The target is a bacterial mRNA interferase, a kind of toxin that cleaves messenger RNA. Its binding site is mostly loops, with a few strand residues, and the binder is a nanobody of 119 residues.

Target sequence: MFKRGGIYSVNLAVEGEGAKEPCPCLVVSNNISNEFSPVVTIVPLSFSNMEKIYEFETFLPAPNNGLGKDAKISSHIIITIDKTKVVGERLGFLTKGLMEKVDKSLKFQLGL

Starting nanobody: EVQLLESGGGEVQPGGSLRLSCAASGFTLGNYFLSWYRQAPGKQREWVSVIYGGGAIVYAESVKGRFTISRDNAKNTLYLQMSSLRAEDTAVYYCAKRDLDGVVAAGYWGQGTLVTVKP

A model of the two together, with the target as the first chain:
């Protein structure tokens, strides 16, 4: 069901915030965990400050990303969530090349 | 200036259907993230559905399989086709334009259109 490199809508609302619209996020957890764990690890997409692309960010161009907008993948914001917070079907996938850039950003953020 | 005007609400029997419209002015629907929300009397406003700029669509679980969001860019209008309506669908329905970070900013809501499902 969940696949590394897939973009999904995720309800990131904290307790007490009421019903919030879900936000696009990229699954970065390994596919063994994605299949067997009750949780997945995600990084959110951002659509602001597009003029700056930091080393912990990856540019995601608009065409064919399912969203129709240029985005940044925020690999410095790493969140593990319950799979029940994912709403709806997969929105899109990153190309292998883009996932390789995300891998570099994750390693940078984590000091690896 | 950005304006959103909902219409198409009304009174309907359980199991019935309605189509809501949201006419946009001051901007082109294009590739914006566009959403429907609803608010029942005495309850918090809740999200119903979103259509993303690339055409991907997500529904709240409570309406999945019964409601269909769509847009017509030539008419600059967002739609919500509602079917198999139930009493719990009674609410004021609002359309919304999401901002750049996927958060709906104040002032980008319509005035709402009332849907009443009666026995």
């Amino acid at each position: 069901m969940f696949k590394r490199g897939g973009i999904y809508s995720v309800n990131l609302a904290v307790e007490g915030e009421g019903a919030k619209e879900p936000c696009p996020c990229l699954v970065v957890s390994n596919n063994i965990s994605n299949e067997f764990s009750p949780v997945v690890t995600i990084v959110p997409l951002s659509f602001s400050n597009m003029e700056k692309i930091y080393e912990f960010e990856t540019f995601l161009p608009a065409p064919n990303n399912g969203l129709g907008k240029d985005a940044k993948i925020s690999s410095h914001i790493i969140i593990t969530i319950d799979k029940t917070k994912v709403v709806g079907e997969r929105l899109g996938f990153l190309t292998k090349g883009l996932m390789e850039k995300v891998d570099k950003s994750l390693k940078f953020q984590l000091g690896l | 200036e950005v304006q959103l005007l909902e219409s198409g609400g009304g009174e309907v029997q359980p199991g019935g259907s309605l189509r809501l419209s949201c006419a946009a002015s001051g901007f082109t629907l294009g590739n914006y993230f566009l959403s429907w929300y609803r608010q029942a009397p005495g309850k918090q406003r809740e999200w119903v559905s979103v259509i993303y700029g690339g055409g991907a669509i997500v529904y709240a679980e409570s309406v999945k399989g019964r409601f269909t969001i769509s847009r017509d860019n030539a008419k600059n209008t967002l739609y919500l086709q509602m079917s198999s309506l139930r009493a719990e669908d009674t609410a004021v329905y609002y359309c919304a334009k999401r901002d750049l970070d996927g958060v709906v900013a104040a002032g980008y809501w319509g005035q709402g259109t009332l849907v009443t499902v009666k026995p």

Numbering runs sequentially along each chain, not by an antibody scheme, and residues are the binder's unless identified as the target's. At the start, CDR2 lies against the target loop around Leu67, CDR1 and CDR3 meet target Phe47 and Lys69, and framework residues join CDR3 around target Glu21. All structures and binding changes here are computed predictions, not observations.

## Step 1: G53V

In terms of predicted binding, G53V is an improvement over the starting design and becomes the baseline, the design that further replacements build on. In CDR2, Gly53 offers only a backbone hydrogen bond to target Leu67. Valine keeps it and adds packing against target Gly68 and Lys69, a plausible source of the gain.

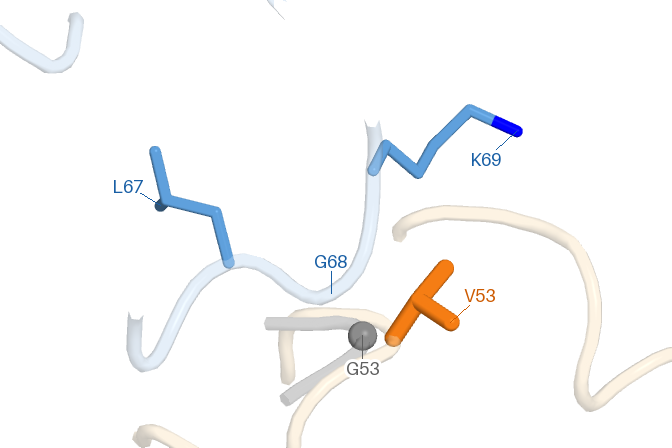
G53V beside target Leu67, Gly68 and Lys69, with the old side chain gray, the new one orange and target residues blue. Throughout, dashed lines are the polar contacts of just the one model drawn; the text goes by what most predictions agree on, which may be fewer bonds.

## Step 2: A56Y

A56Y is a large predicted regression from the baseline. This CDR2 position only grazes target Gly66 and Leu91 with either side chain, so the contacts do not explain the loss.

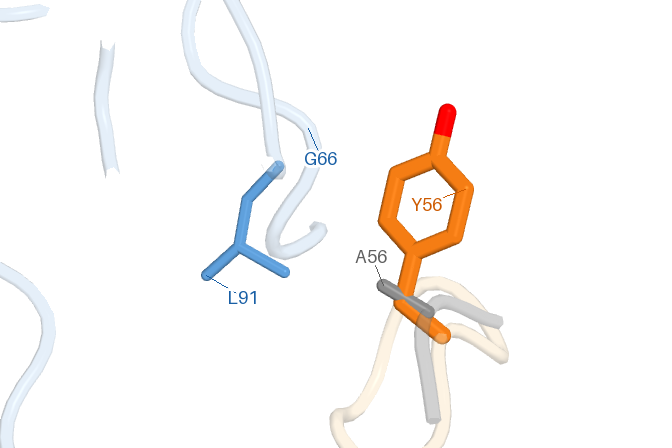
A56Y beside target Gly66 and Leu91.

## Step 3: F33I+Y52D

The F33I+Y52D variant is expected to bind far less tightly than the baseline. Phe33 in CDR1 rests against target Phe47, Leu67 and Lys69, while Tyr52 in CDR2 hydrogen-bonds to target Ser9 and covers target Pro24, Leu67 and Leu91. The variant cannot be placed reliably, perhaps because both rings are gone from this largely nonpolar surface.

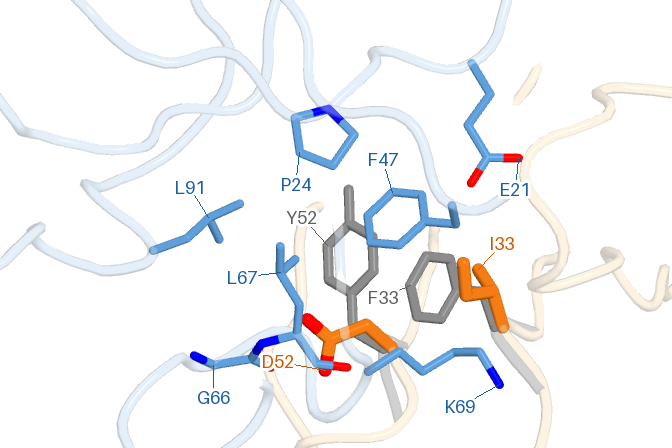
F33I+Y52D laid onto the baseline pose, near target Pro24, Phe47, Leu67 and Leu91.

## Step 4: F33L

Introduced into the baseline, F33L produces a loss in modelled binding. Leucine makes no lasting contact where phenylalanine meets target Phe47, Leu67 and Lys69. Hydrophobicity alone seems insufficient, and the ring's reach and flat face probably matter.

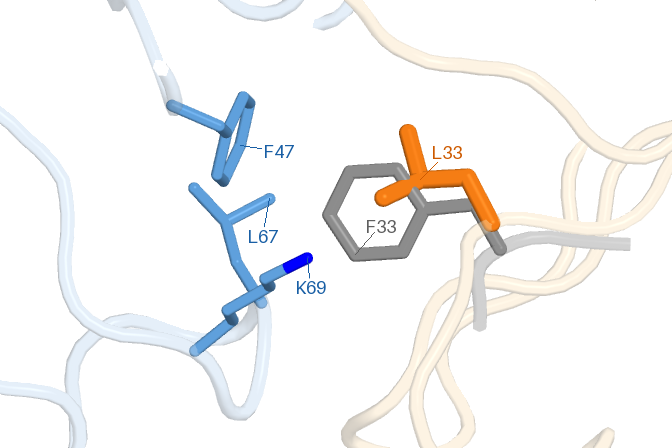
F33L beside target Phe47, Leu67 and Lys69.

## Step 5: R98D

With R98D in place, the target is predicted to be engaged less well than by the baseline. Arg98 in CDR3 forms a salt bridge with target Glu21. Aspartate still touches that glutamate but brings negative charges together, making repulsion the likely cost.

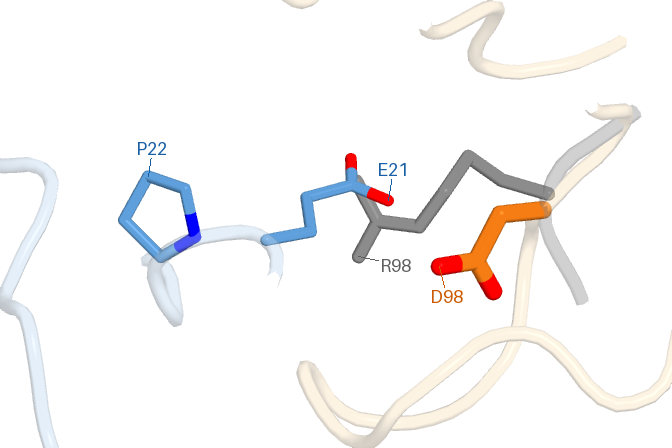
R98D beside target Glu21 and Pro22.

## Step 6: G54L

Under G54L, the computed interface becomes weaker. Leucine lies against target Gly66, Leu67 and Gly68 but gives up the backbone hydrogen bond from Gly54 to target Leu67. Framework contacts with target Gly18 and Val87 also disappear. A bulky side chain may disturb how CDR2 sits.

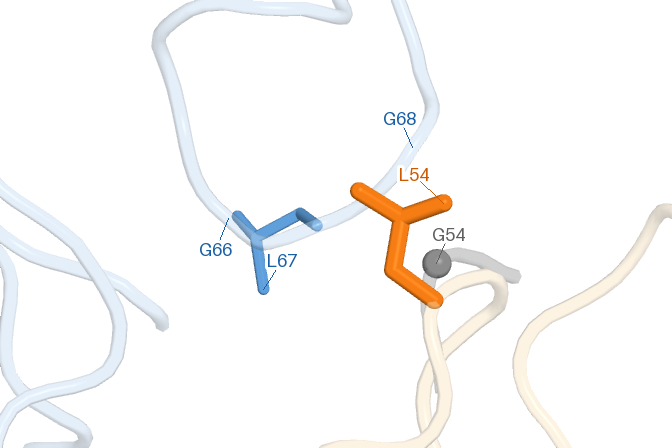
G54L beside target Gly66, Leu67 and Gly68.

## Step 7: R98N+D101Q

For predicted binding, R98N+D101Q is neither a clear gain nor a clear loss, so the baseline stays. Asn98 trades the salt bridge to target Glu21 for a hydrogen bond. Also in CDR3, Asp101 hydrogen-bonds to target Ser46, Phe47 and Ser48, whereas Gln101 merely brushes the last of these. Neither charge appears essential, although the replacements could offset each other.

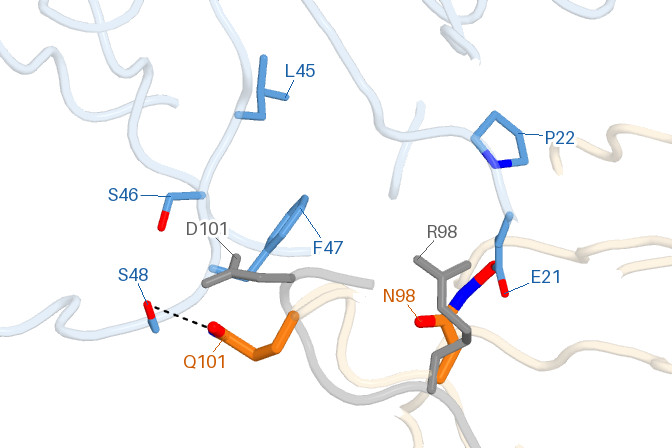
R98N+D101Q beside target Glu21, Ser46, Phe47 and Ser48.

## Step 8: Y52A+G55R

Y52A+G55R marks a steep computed regression from the baseline, and no reliable binding arrangement emerges. Alanine removes the ring and hydroxyl that meet target Leu67, Leu91 and Ser9, while arginine adds bulk and charge where Gly55 has no consistent contact. Either could be responsible.

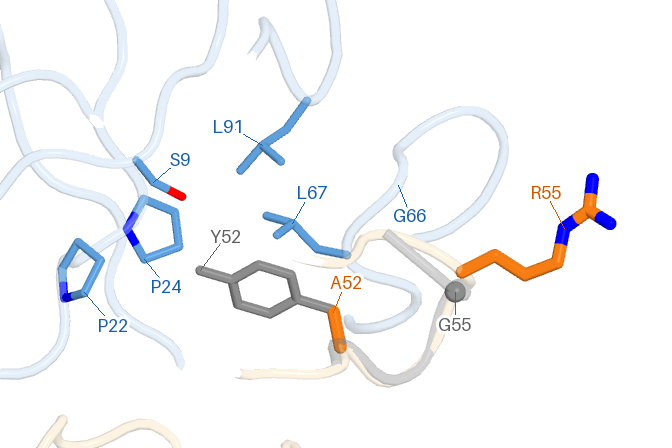
Y52A+G55R laid onto the baseline pose, near target Ser9, Pro24, Leu67 and Leu91.

## Step 9: V53A+G54K

The V53A+G54K variant is predicted to bind less tightly than the baseline. Ala53 retains valine's partners, and Lys54 keeps its backbone hydrogen bond while adding packing on target Gly66, Leu67 and Gly68. These contacts show no obvious cause, though less nonpolar surface at 53 or extra bulk at 54 might contribute.

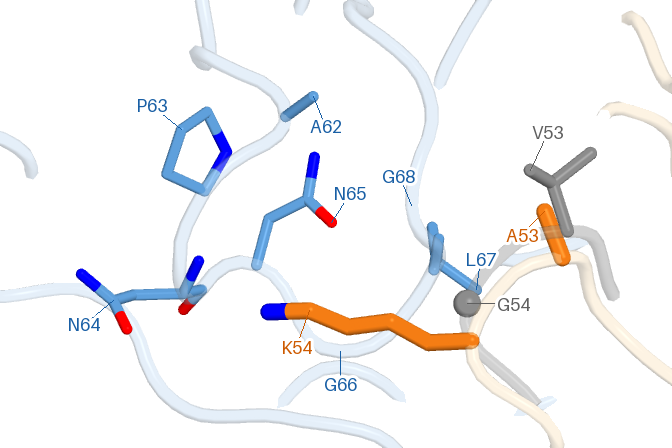
V53A+G54K beside the target stretch from Ala62 to Gly68.

## Step 10: Y52N+R98V

Introducing Y52N+R98V produces a large loss in predicted binding and leaves the binder's position uncertain. Asparagine lacks the ring that covers target Pro24, Leu67 and Leu91, and valine cannot form a salt bridge with target Glu21. Since step 7 tolerates losing Arg98, suspicion falls more on position 52, without proof.

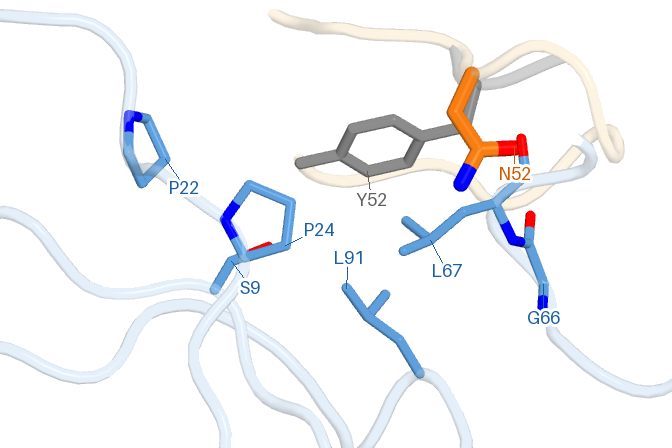
Y52N laid onto the baseline pose, near target Ser9, Pro24, Leu67 and Leu91.

## Step 11: G54S

With G54S in place, the target is expected to be engaged better, and Ser54 joins Val53 in the baseline. Serine preserves glycine's backbone hydrogen bond to target Leu67, nestles against that residue and adds a hydrogen bond to the backbone of target Gly66. It seems small enough to fit while supplying a useful hydroxyl. Val103 also picks up contact with target Leu12.

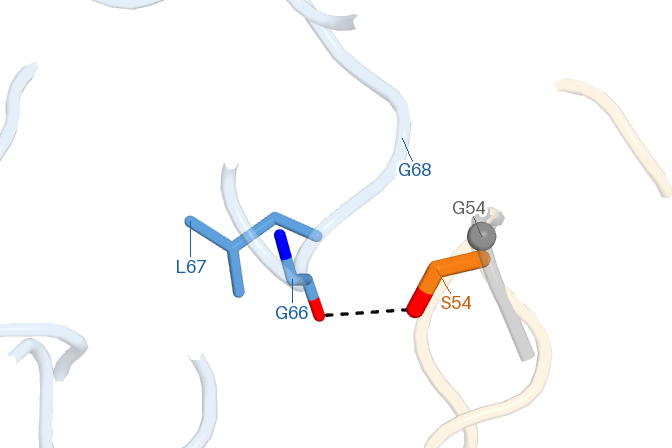
G54S beside target Gly66, Leu67 and Gly68.

## Step 12: Y52F+V53L

Under Y52F+V53L, the modelled interface becomes much weaker. Phe52 still meets target Leu67 and Leu91 but loses target Pro24 and the hydrogen bond to target Ser9. Leu53 keeps valine's contacts, while Phe33 parts from target Leu67. The missing hydroxyl is a reasonable suspect, but the larger leucine may share the blame.

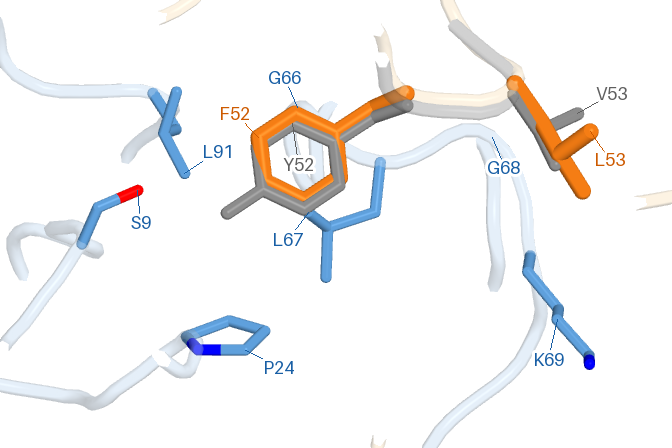
Y52F+V53L beside target Ser9, Pro24, Leu67, Lys69 and Leu91.

## Step 13: F33D+Y52F

In terms of computed binding, F33D+Y52F is a large setback from the baseline. Asp33 exchanges aromatic packing for a salt bridge with target Lys69, and Phe52 again lacks the bond to target Ser9. Val53 also loses its backbone hydrogen bond to target Leu67. The new charge pair apparently cannot repay these losses.

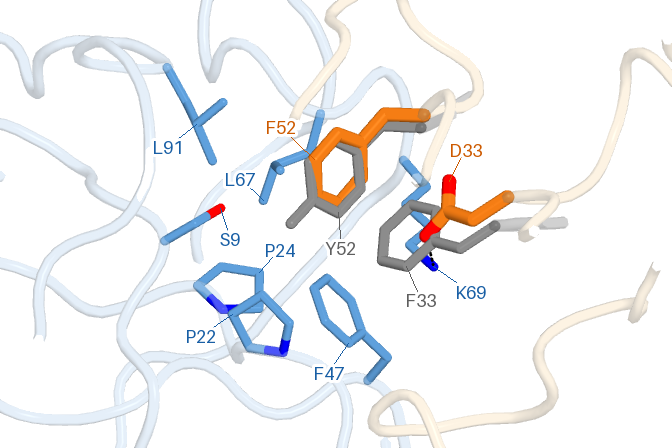
F33D+Y52F beside target Ser9, Phe47, Leu67 and Lys69.

## Step 14: A56Y

A56Y, now made alongside Ser54, is a predicted regression from the baseline. Tyrosine settles against target Leu91, which alanine only skims, but Val103 loses touch with target Leu12. The cause is unclear, and added local packing evidently does not guarantee a gain.

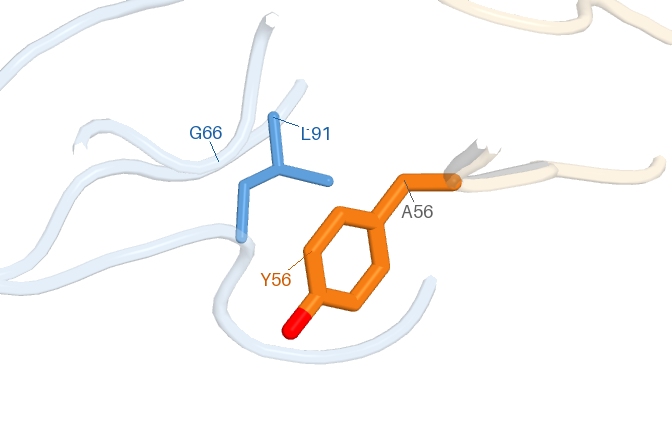
A56Y beside target Gly66 and Leu91.

## Step 15: R98W+L100D

The R98W+L100D variant is predicted to bind more tightly than the baseline, and both CDR3 replacements are carried forward. Trp98 lies against target Glu21 without arginine's salt bridge. Asp100 trades leucine's packing on target Pro24 and Phe47 for a hydrogen bond from its backbone to target Lys69.

Elsewhere, Trp47 gains a backbone hydrogen bond with target Ala19, while Ser35, Tyr52 and Val53 lose contacts with target Glu21, Pro24 and Lys69, respectively. This suggests that the binder settles somewhat differently, and neither replacement can take the credit alone.

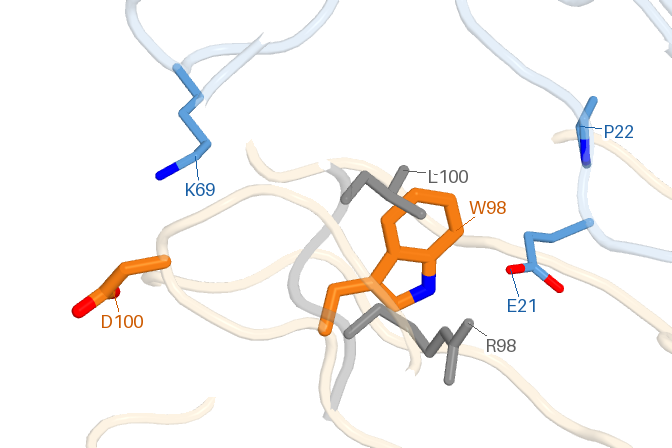
R98W+L100D near target Glu21, Pro22 and Lys69, with the old binder laid onto the new pose.

## Step 16: S54D

Introduced into the baseline, S54D produces a large loss in expected binding, with no dependable placement on the target. Serine hydrogen-bonds to the target backbone at Gly66 and Leu67. Aspartate's charged side chain cannot donate a hydrogen bond and is probably costly to bury against this loop.

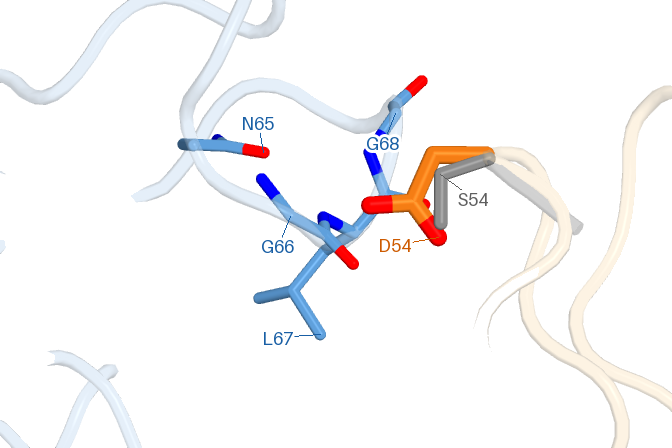
S54D laid onto the baseline pose, near target Asn65, Gly66, Leu67 and Gly68.

## Step 17: S54G+V104F

With S54G+V104F in place, predicted engagement is far worse than with the baseline. Gly54 keeps only the backbone bond to target Leu67, and in CDR3, Phe104 fails to maintain valine's contact with target Glu21. The contacts that Ser35, Tyr52 and Val53 lose in step 15 return, to no avail. Step 11 suggests that removing serine explains some of the loss, but the shares are unknown.

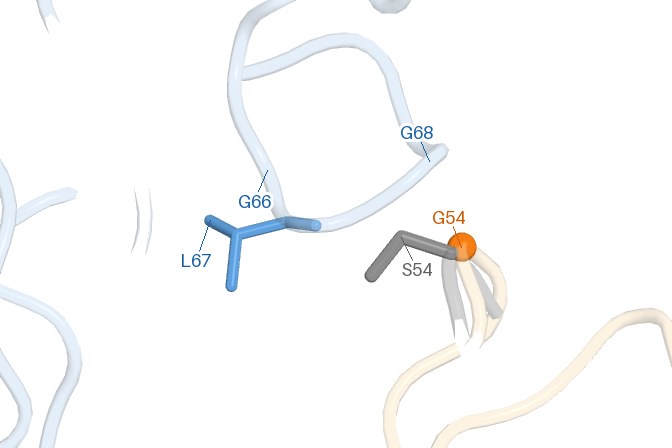
S54G beside target Gly66, Leu67 and Gly68.

## What the predictions favor

The best design carries G53V+G54S+R98W+L100D. It is predicted to bind far better than the start, through a confidently modelled interface.

Final nanobody: EVQLLESGGGEVQPGGSLRLSCAASGFTLGNYFLSWYRQAPGKQREWVSVIYVSGAIVYAESVKGRFTISRDNAKNTLYLQMSSLRAEDTAVYYCAKWDDDGVVAAGYWGQGTLVTVKP

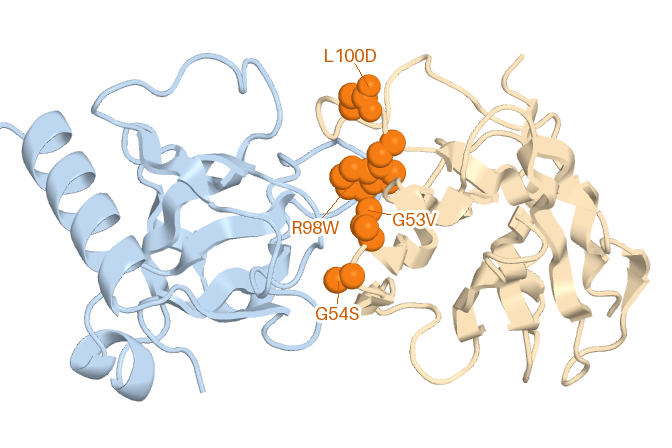
The whole final complex, with the target pale blue, the binder pale orange and side chains that differ from the start as orange spheres.

The predictions favor aromatic rings around target Leu67: phenylalanine at 33 and tyrosine at 52, whose hydroxyl can reach target Ser9. Every variant lacking Tyr52 fares far worse, though each carries another replacement too. Next to it, valine at 53 and serine at 54 add contacts while preserving the backbone pairing with target Leu67.

Around target Glu21, the framework residues Tyr37 and Trp47, never varied here, carry the interface together with Trp98 and Val104. A salt bridge there appears optional, and Trp98 with Asp100 is favored as a pair. The predictions argue against removing the ring at 33, placing bulky or charged side chains at 54, putting tyrosine at 56, and facing target Glu21 with a negative charge at 98.